# Side-chain swaps in an antibody Fv against a Roadblock/LAMTOR2 domain

The surface covered by this antibody Fv consisted mainly of two helices and nearby loops, mixing charged, polar and hydrophobic side chains. It belonged to a Roadblock/LAMTOR2 domain-containing protein from Cicadellinae leafhoppers. All structures and changes in binding described here were predicted, not measured.

Target sequence: MGSQLRTSLFSQSRHTGGTQQCSFNCKEMKKYLYSLLTKIDGLYSVVVSDRDGVPILKASSEKAPESALRPCFLSTFGMATDQGSKLGLGRNNAVICLYNNFQVVQINDLPLIVSFIASHSCNTGHILNHKQTLQQLLQPLKGSVVEP

Starting Fv: VH: EVKLHQSGAELVNPGASVKISCKAPGYLFLAGPMEWVKQRPGHGLEWIGEIDPNNGKTNYNEKFKDKATFTADTSSNTAYMQLSSLTSDDSAVYYCAKLDFSYWGQGTTVTVSS VL: DIELTQSPSSMYASLGERVTITCKASQDIRKALNWFQQKPGKSPKTLIYHSSLLDDGVPSRFSGSGSGQDYSLIISSLEFEDMGIYYCLQQYSSTHTFGGGTKLELK

Structure prediction before any mutation:
């Protein structure tokens, strides 16, 4: 399944060689991500990235703060997930951070991470309701991402 | 290229029921709801409703709430729409669609004899 | 339910002509609008999603624009293969609705 190339080839890129499906699945996921911006009131951005916060796909409105879309911002929650997994309660599946004007929900679906940036008043439960669908759509892309 | 496969054309009597199937590839079947659409000549496209195969949750257009019933079978990656109490107004082409209408079935023609 | 009003309901146009089809929503749908093309005897095919994003394989002569309640599909230079019926669809609300369609015929 999918492309054998790294995440930089999945951002709007066409498929190379005899390998396919990654470009196809990236287009499908992109369509789904954009639909979330309208289905979830108060959602500003959804980013699918690797553990280092390097984006594979994103859908963003103009309300999304630019700083929240940077790899360094997104990767910080990966570190939080790692520490949260050391607490004896098993592997951490999600990190939710609430700020005065924003919330960030990061779902750990290794080797991929899905980050939601939303208003502080966005219904967190609506975000989490899409977890299973996102995990199903991500399955083909997981084969295309090389894990460290 | 990825296509949803629907069951074949149906010729049925008024008052009867019909069950239309729609099969998708496994990864696509579980990825969000299956949508159902009606198209009569001269009436364009009408959204009937949807079913999420992951939890069985349905959402019906109020117009079709008493006409259509959705089910899904995850073991066969097949969704079904049953149309009941058929009348001539139910004669149409019916489509299934997936991933926010990015993939469509080939259509199933239902003809209710007069 | 959110109503979508497509205009015109049908039209004739010449090869090479610029064609504009509009879709007006009864409320703000925040760009949750798709455009489809349907040729006789065929299933609908996606052209545009999220108001302005071209689907894979769709010729660049197609474009979409709009926000709020007002959306347009534009064919910059009509080709023979572009004949068919065009539909808009909103997915902003849980009850999805289609526009009434626009039949495009060659003059």
């Amino acid at each position: 399944m999918g492309s054998q190339l790294r995440t930089s080839l999945f951002s709007q890129s066409r498929h190379t060689g005899g390998t396919q499906q990654c470009s196809f699945n990236c287009k499908e996921m992109k369509k789904y991500l954009y639909s979330l911006l309208t289905k979830i009131d108060g959602l500003y951005s959804v980013v699918v990235s690797d553990r280092d916060g390097v984006p594979i796909l994103k859908a963003s409105s103009e309300k999304a703060p630019e700083s929240a879309l940077r790899p360094c911002f997104l990767s910080t929650f990966g570190m939080a997930t790692d520490q949260g997994s050391k607490l004896g309660l098993g592997r951490n599946n999600a990190v939710i951070c609430l700020y005065n004007n924003f919330q960030v929900v990061q779902i750990n679906d290794l080797p991929l991470i899905v980050s939601f940036i939303a208003s502080h008043s966005c219904n967190t439960g609506h975000i989490l309701n899409h977890k299973q669908t996102l995990q199903q759509l991500l399955q083909p892309l997981k084969g295309s991402v090389v894990e460290p | 290229e990825v296509k949803l496969h629907q069951s074949g054309a149906e010729l049925v009597n008024p008052g009867a029921s019909v069950k239309i199937s729609c099969k998708a590839p496994g990864y696509l079947f579980l990825a969000g709801p299956m949508e159902w659409v009606k198209q009569r000549p001269g009436h364009g496209l009408e959204w009937i409703g949807e079913i999420d195969p992951n939890n069985g949750k349905t959402n019906y257009n109020e117009k079709f709430k008493d006409k259509a019933t959705f089910t899904a079978d995850t073991s066969s990656n097949t969704a079904y729409m049953q149309l009941s109490s058929l009348t001539s107004d139910d004669s149409a082409v019916y489509y299934c669609a997936k991933l926010d209408f990015s993939y469509w079935g080939q259509g199933t023609t239902v003809t209710v004899s007069s | 339910d959110i109503e979508l009003t497509q205009s015109p309901s049908s039209m004739y146009a010449s090869l090479g002509e610029r064609v504009t089809i509009t879709c007006k929503a009864s409320q703000d749908i925040r760009k949750a609008l798709n455009w489809f093309q349907q040729k006789p005897g065929k299933s609908p095919k996606t052209l545009i999603y999220h108001s302005s994003l071209l689907d894979d394989g769709v010729p660049s002569r197609f474009s979409g624009s709009g926000s709020g309640q007002d959306y347009s599909l534009i064919i910059s230079s009509l080709e023979f293969e572009d004949m068919g019926i065009y539909y808009c669809l909103q997915q902003y609300s849980s009850t999805h609705t289609f526009g009434g369609g626009t039949k495009l015929e060659l003059k």

Binder residues carry H: or L: for the heavy or light chain, numbered sequentially along each; unprefixed residues are the target's. Each step began from the parent sequence, the best design up to that point.

## Step 1: H:L30Y

The interface of H:L30Y was predicted to be worse than that of the parent sequence. In CDR-H1, H:Leu30 had rested against Gln136. The tyrosine instead made a backbone hydrogen bond to Thr133, while H:Tyr103 lost its hydrogen bond to Glu28. The larger ring may have fitted this helix poorly, and it was dropped.

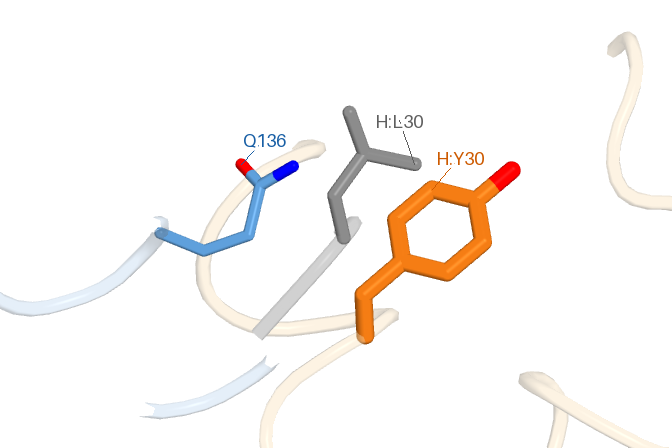
H:L30Y beside Gln136, with the old side chain gray, the new one orange and target residues blue. Here and below, any dashes link polar atoms that lie close in one sampled model; the discussion ignores those that don't recur across predictions.

## Step 2: L:R30L

L:R30L was classed as roughly neutral for predicted affinity. This CDR-L1 swap traded a salt bridge with Asp41 for packing against Lys63. Salt bridges formed from L:Lys31 to Glu62 and from L:Asp56 to Lys27, but the H:Leu30 contact with Gln136 and the H:Asp100 hydrogen bond to Ser35 disappeared. Gains and losses apparently cancelled, and the arginine stayed.

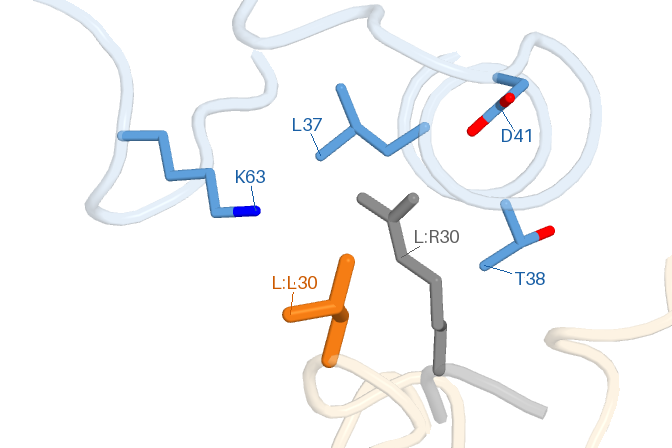
L:R30L with Leu37, Thr38, Asp41 and Lys63.

## Step 3: H:D100N

With H:D100N, the binder was expected to hold the target more tightly. In CDR-H3, H:Asp100 had made a hydrogen bond to Ser35 and a salt bridge with Lys39; asparagine simply lay against Ser35. The pose shifted, bringing H:Lys3 and H:Tyr27 into hydrogen bonds with Gln21 and loosening H:Leu30 from Gln136. Burying a carboxylate here may have cost more than its polar bonds repaid. This variant became the parent sequence.

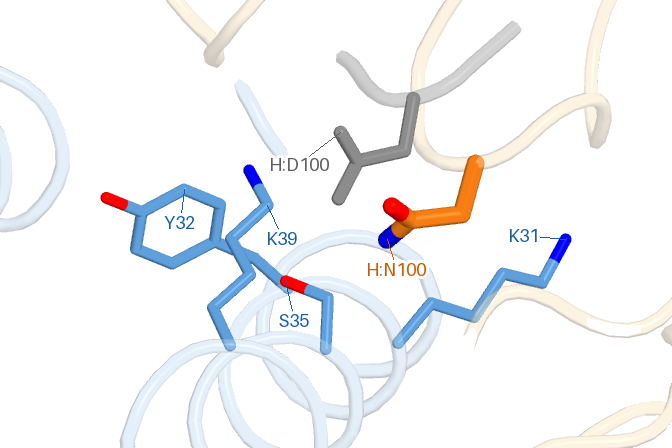
H:D100N with Lys31, Tyr32, Ser35 and Lys39.

## Step 4: H:Y27F

H:Y27F made the binder inferior to the parent sequence in modelled binding. The CDR-H1 tyrosine had hydrogen-bonded to Gln21 and lain along the loop from Gln21 to Phe24, whereas phenylalanine found no lasting contact. The pose moved: H:Lys3 released Gln21, and Phe24 exchanged H:Ala31 and H:Leu99 for H:Tyr103. The hydroxyl probably helped seat the ring, and tyrosine was retained.

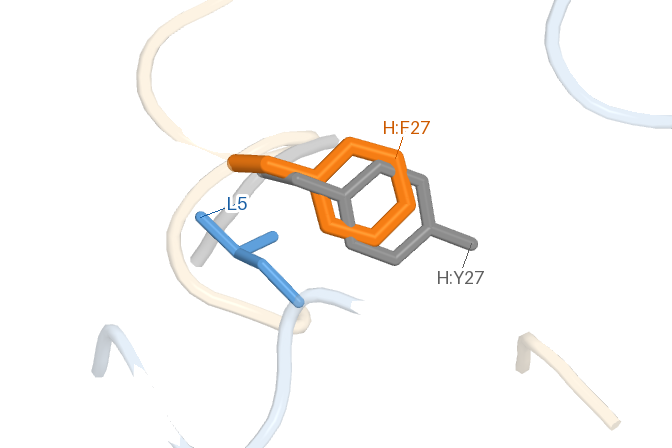
H:Y27F near Leu5, with the old binder laid onto the new pose.

## Step 5: H:S102K and L:A32R

With H:S102K and L:A32R together, predicted engagement fell sharply. H:Ser102 in CDR-H3 had touched Lys31, and L:Ala32 in CDR-L1 had grazed Thr38. The variant could not be placed reliably on the target, so its contacts were unknown. Two long cations could have caused crowding or repulsion on this lysine-rich helix, but neither could be blamed alone. Both were discarded.

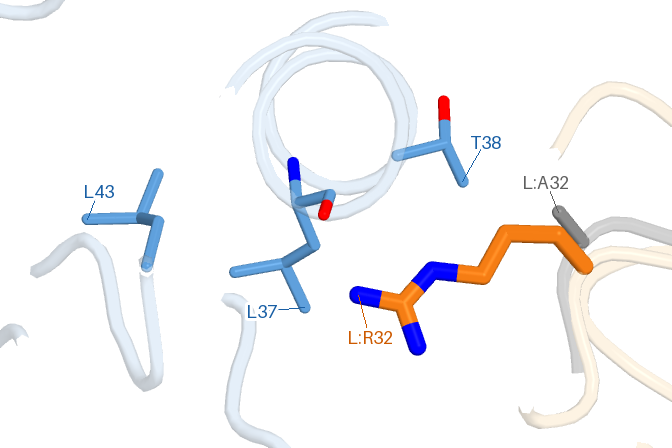
L:A32R near Leu37, Thr38 and Leu43, with the variant laid onto the earlier design's pose.

## Step 6: H:L30Y with H:Asn100 present

Tried in the newer background, H:L30Y was predicted to reduce binding. Leucine had only brushed Thr133 and Gln136. Tyrosine leaned on Gln136, but H:Tyr27 stopped packing against Gln21 and Cys22, and H:Lys3 lost its bond to Gln21. Again the ring seemed to be accommodated at the expense of other contacts, and leucine stayed.

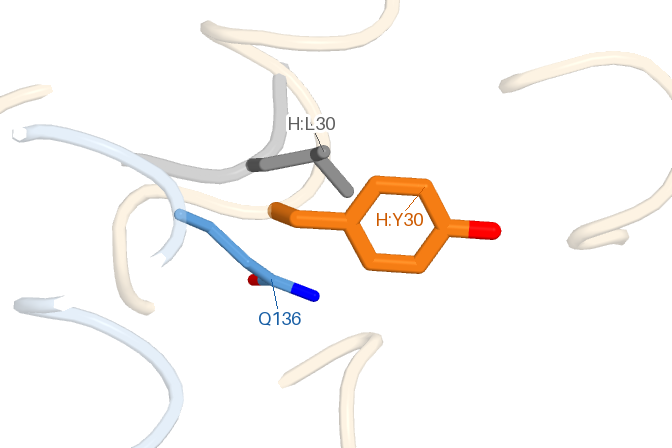
H:L30Y beside Gln136.

## Step 7: H:L30I

H:L30I gave a better predicted interface than the parent sequence. Where leucine had skimmed the helix, isoleucine settled against Gln136 and Leu137. Branching nearer the backbone plausibly put hydrophobic bulk where the helix could meet it, without the reach of tyrosine. The swap was carried forward.

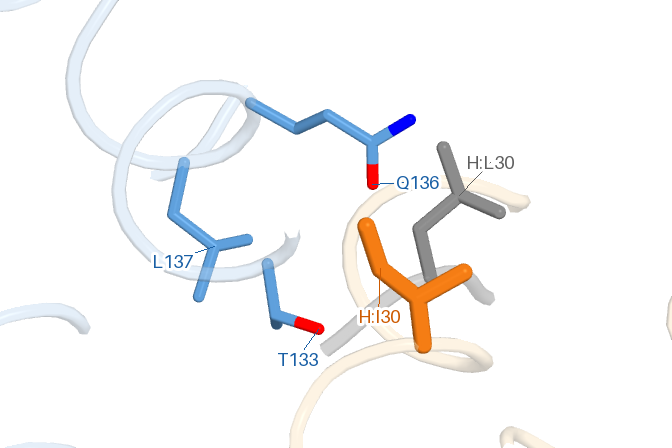
H:L30I with Thr133, Gln136 and Leu137.

## Step 8: L:L53Q

L:L53Q left computed affinity about the same. In CDR-L2, glutamine preserved leucine's packing against Tyr34 and added a hydrogen bond to Lys30. Such a bond may only replace bonds to water, bringing little net gain. Leucine was kept.

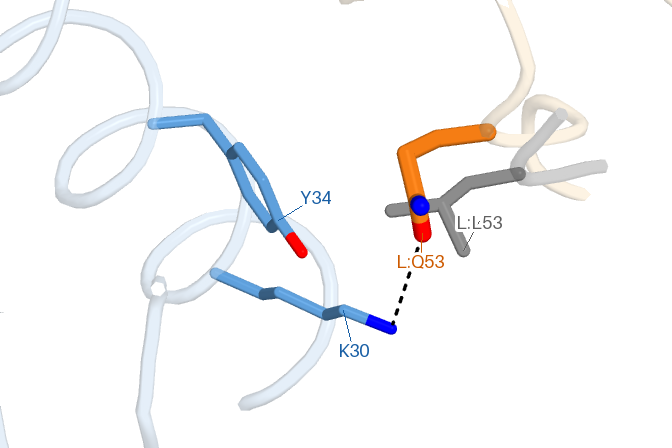
L:L53Q with Lys30 and Tyr34.

## Step 9: L:T95P

With L:T95P, the binder was expected to bind much as before. Neither threonine nor proline at this CDR-L3 position made a persistent target contact, which probably explained the indifference. The swap was not adopted.

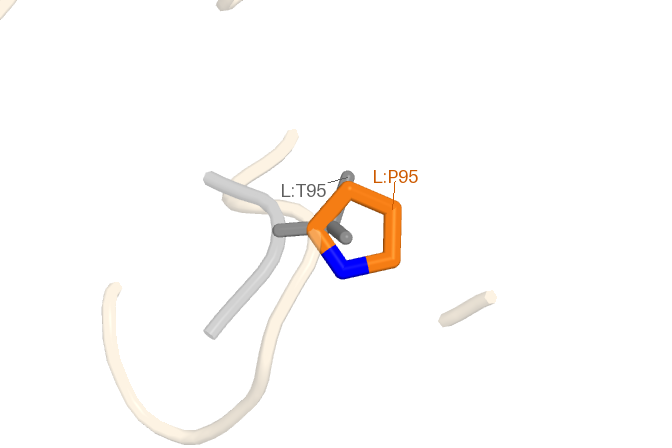
L:T95P, with no target residue close enough to be drawn.

## Step 10: H:A31I

H:A31I left the binder far inferior to the parent sequence in predicted binding. The CDR-H1 alanine had nestled among Phe24, Tyr32 and Leu137. Isoleucine kept the latter two but lost Phe24, while H:Leu99 also left Phe24 and H:Ile30 left Leu137. The hollow seemed too small for a branched side chain, which presumably pushed its neighbours away. Alanine remained.

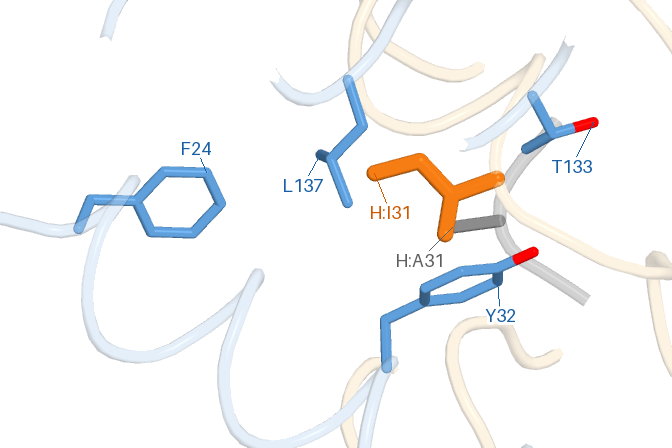
H:A31I with Phe24, Tyr32, Thr133 and Leu137.

## Step 11: H:N100L and L:Q91L

Modelled engagement strengthened with H:N100L and L:Q91L. H:Leu100 extended asparagine's contact with Ser35 to Lys31 and Tyr34. In CDR-L3, L:Leu91 sat against Thr38, which glutamine had scarcely reached, and elsewhere L:Arg30 met Lys63. The leucines probably suited the nonpolar parts of this helix, including the lysine stem, aromatic ring and threonine methyl. This step could not divide the credit, and both entered the parent sequence.

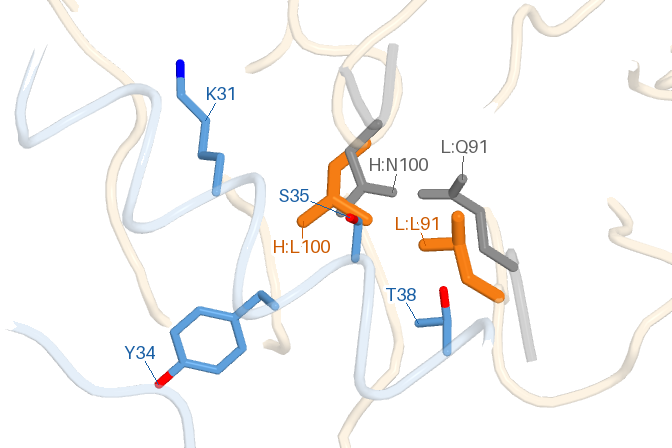
H:N100L and L:Q91L with Lys31, Tyr34, Ser35 and Thr38.

## Step 12: H:S102K and L:Y49F

The pairing of H:S102K and L:Y49F was predicted to weaken binding. H:Lys102 touched Lys31 as serine had, and the framework residue L:Phe49 kept tyrosine's contacts with Lys31 and Tyr34. The contacts therefore did not explain the decline. Repulsion between the lysines was possible, as was a cost of removing the hydroxyl. Neither swap was kept.

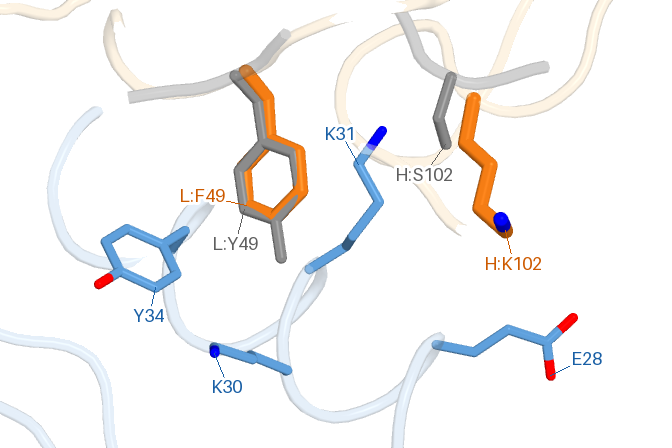
L:Y49F and H:S102K with Glu28, Lys30, Lys31 and Tyr34.

## Step 13: L:D55N

For L:D55N, the predicted interface was about equal to that of the parent sequence. The salt bridge from this CDR-L2 position to Lys31 became a hydrogen bond, suggesting that a neutral polar partner sufficed. Aspartate stayed.

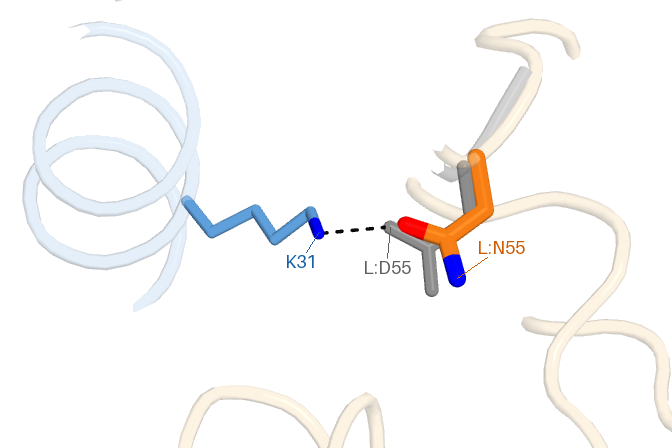
L:D55N beside Lys31.

## Step 14: H:L100N and L:L53Q

H:L100N with L:L53Q lowered predicted affinity. H:Asn100 kept Ser35 but gave up Lys31 and Tyr34, and H:Glu50 lost a salt bridge with Lys39. L:Gln53 again lay against Tyr34 and bonded to Lys30. Because L:L53Q alone had been about neutral in an earlier background, losing H:Leu100 was the likelier cause. Both swaps were set aside.

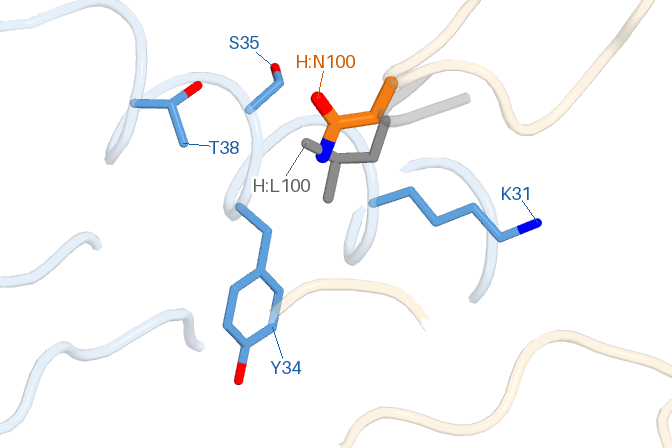
H:L100N with Lys31, Tyr34, Ser35 and Thr38.

## What the predictions favored

The best design came from step 11 and differed from the start by H:L30I, H:D100L and L:Q91L. Its interface was modelled with confidence, and its predicted binding was far better than that of the starting Fv.

Final Fv: VH: EVKLHQSGAELVNPGASVKISCKAPGYLFIAGPMEWVKQRPGHGLEWIGEIDPNNGKTNYNEKFKDKATFTADTSSNTAYMQLSSLTSDDSAVYYCAKLLFSYWGQGTTVTVSS VL: DIELTQSPSSMYASLGERVTITCKASQDIRKALNWFQQKPGKSPKTLIYHSSLLDDGVPSRFSGSGSGQDYSLIISSLEFEDMGIYYCLQLYSSTHTFGGGTKLELK

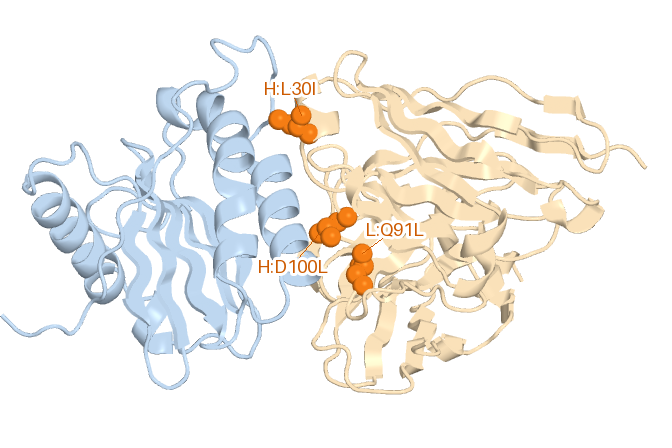
The final complex, with the target pale blue, the binder pale orange and side chains that differ from the start as orange spheres.

The predictions favored closely fitted hydrophobic side chains on both helices: H:Leu100 against Lys31, Tyr34 and Ser35, and H:Ile30 against Gln136 and Leu137. L:Leu91 covered Thr38, although its own contribution was never isolated. The hollow among Phe24, Tyr32 and Leu137 suited the small H:Ala31, with H:Leu99 alongside, and the loop around Cys22 and Phe24 preferred H:Tyr27 to phenylalanine.

Polar partners completed the interface, including H:Tyr103 for Glu28, H:Glu50 for Lys39 and L:Asp55 for Lys31. Polar bonds added or altered at L:30, L:53 and L:55 made little predicted difference.

The models argued against tyrosine at H:30, added bulk at H:31, and aspartate or asparagine in place of leucine at H:100. Lysine at H:102 was also suspect, though it was only ever tried together with L:A32R or L:Y49F.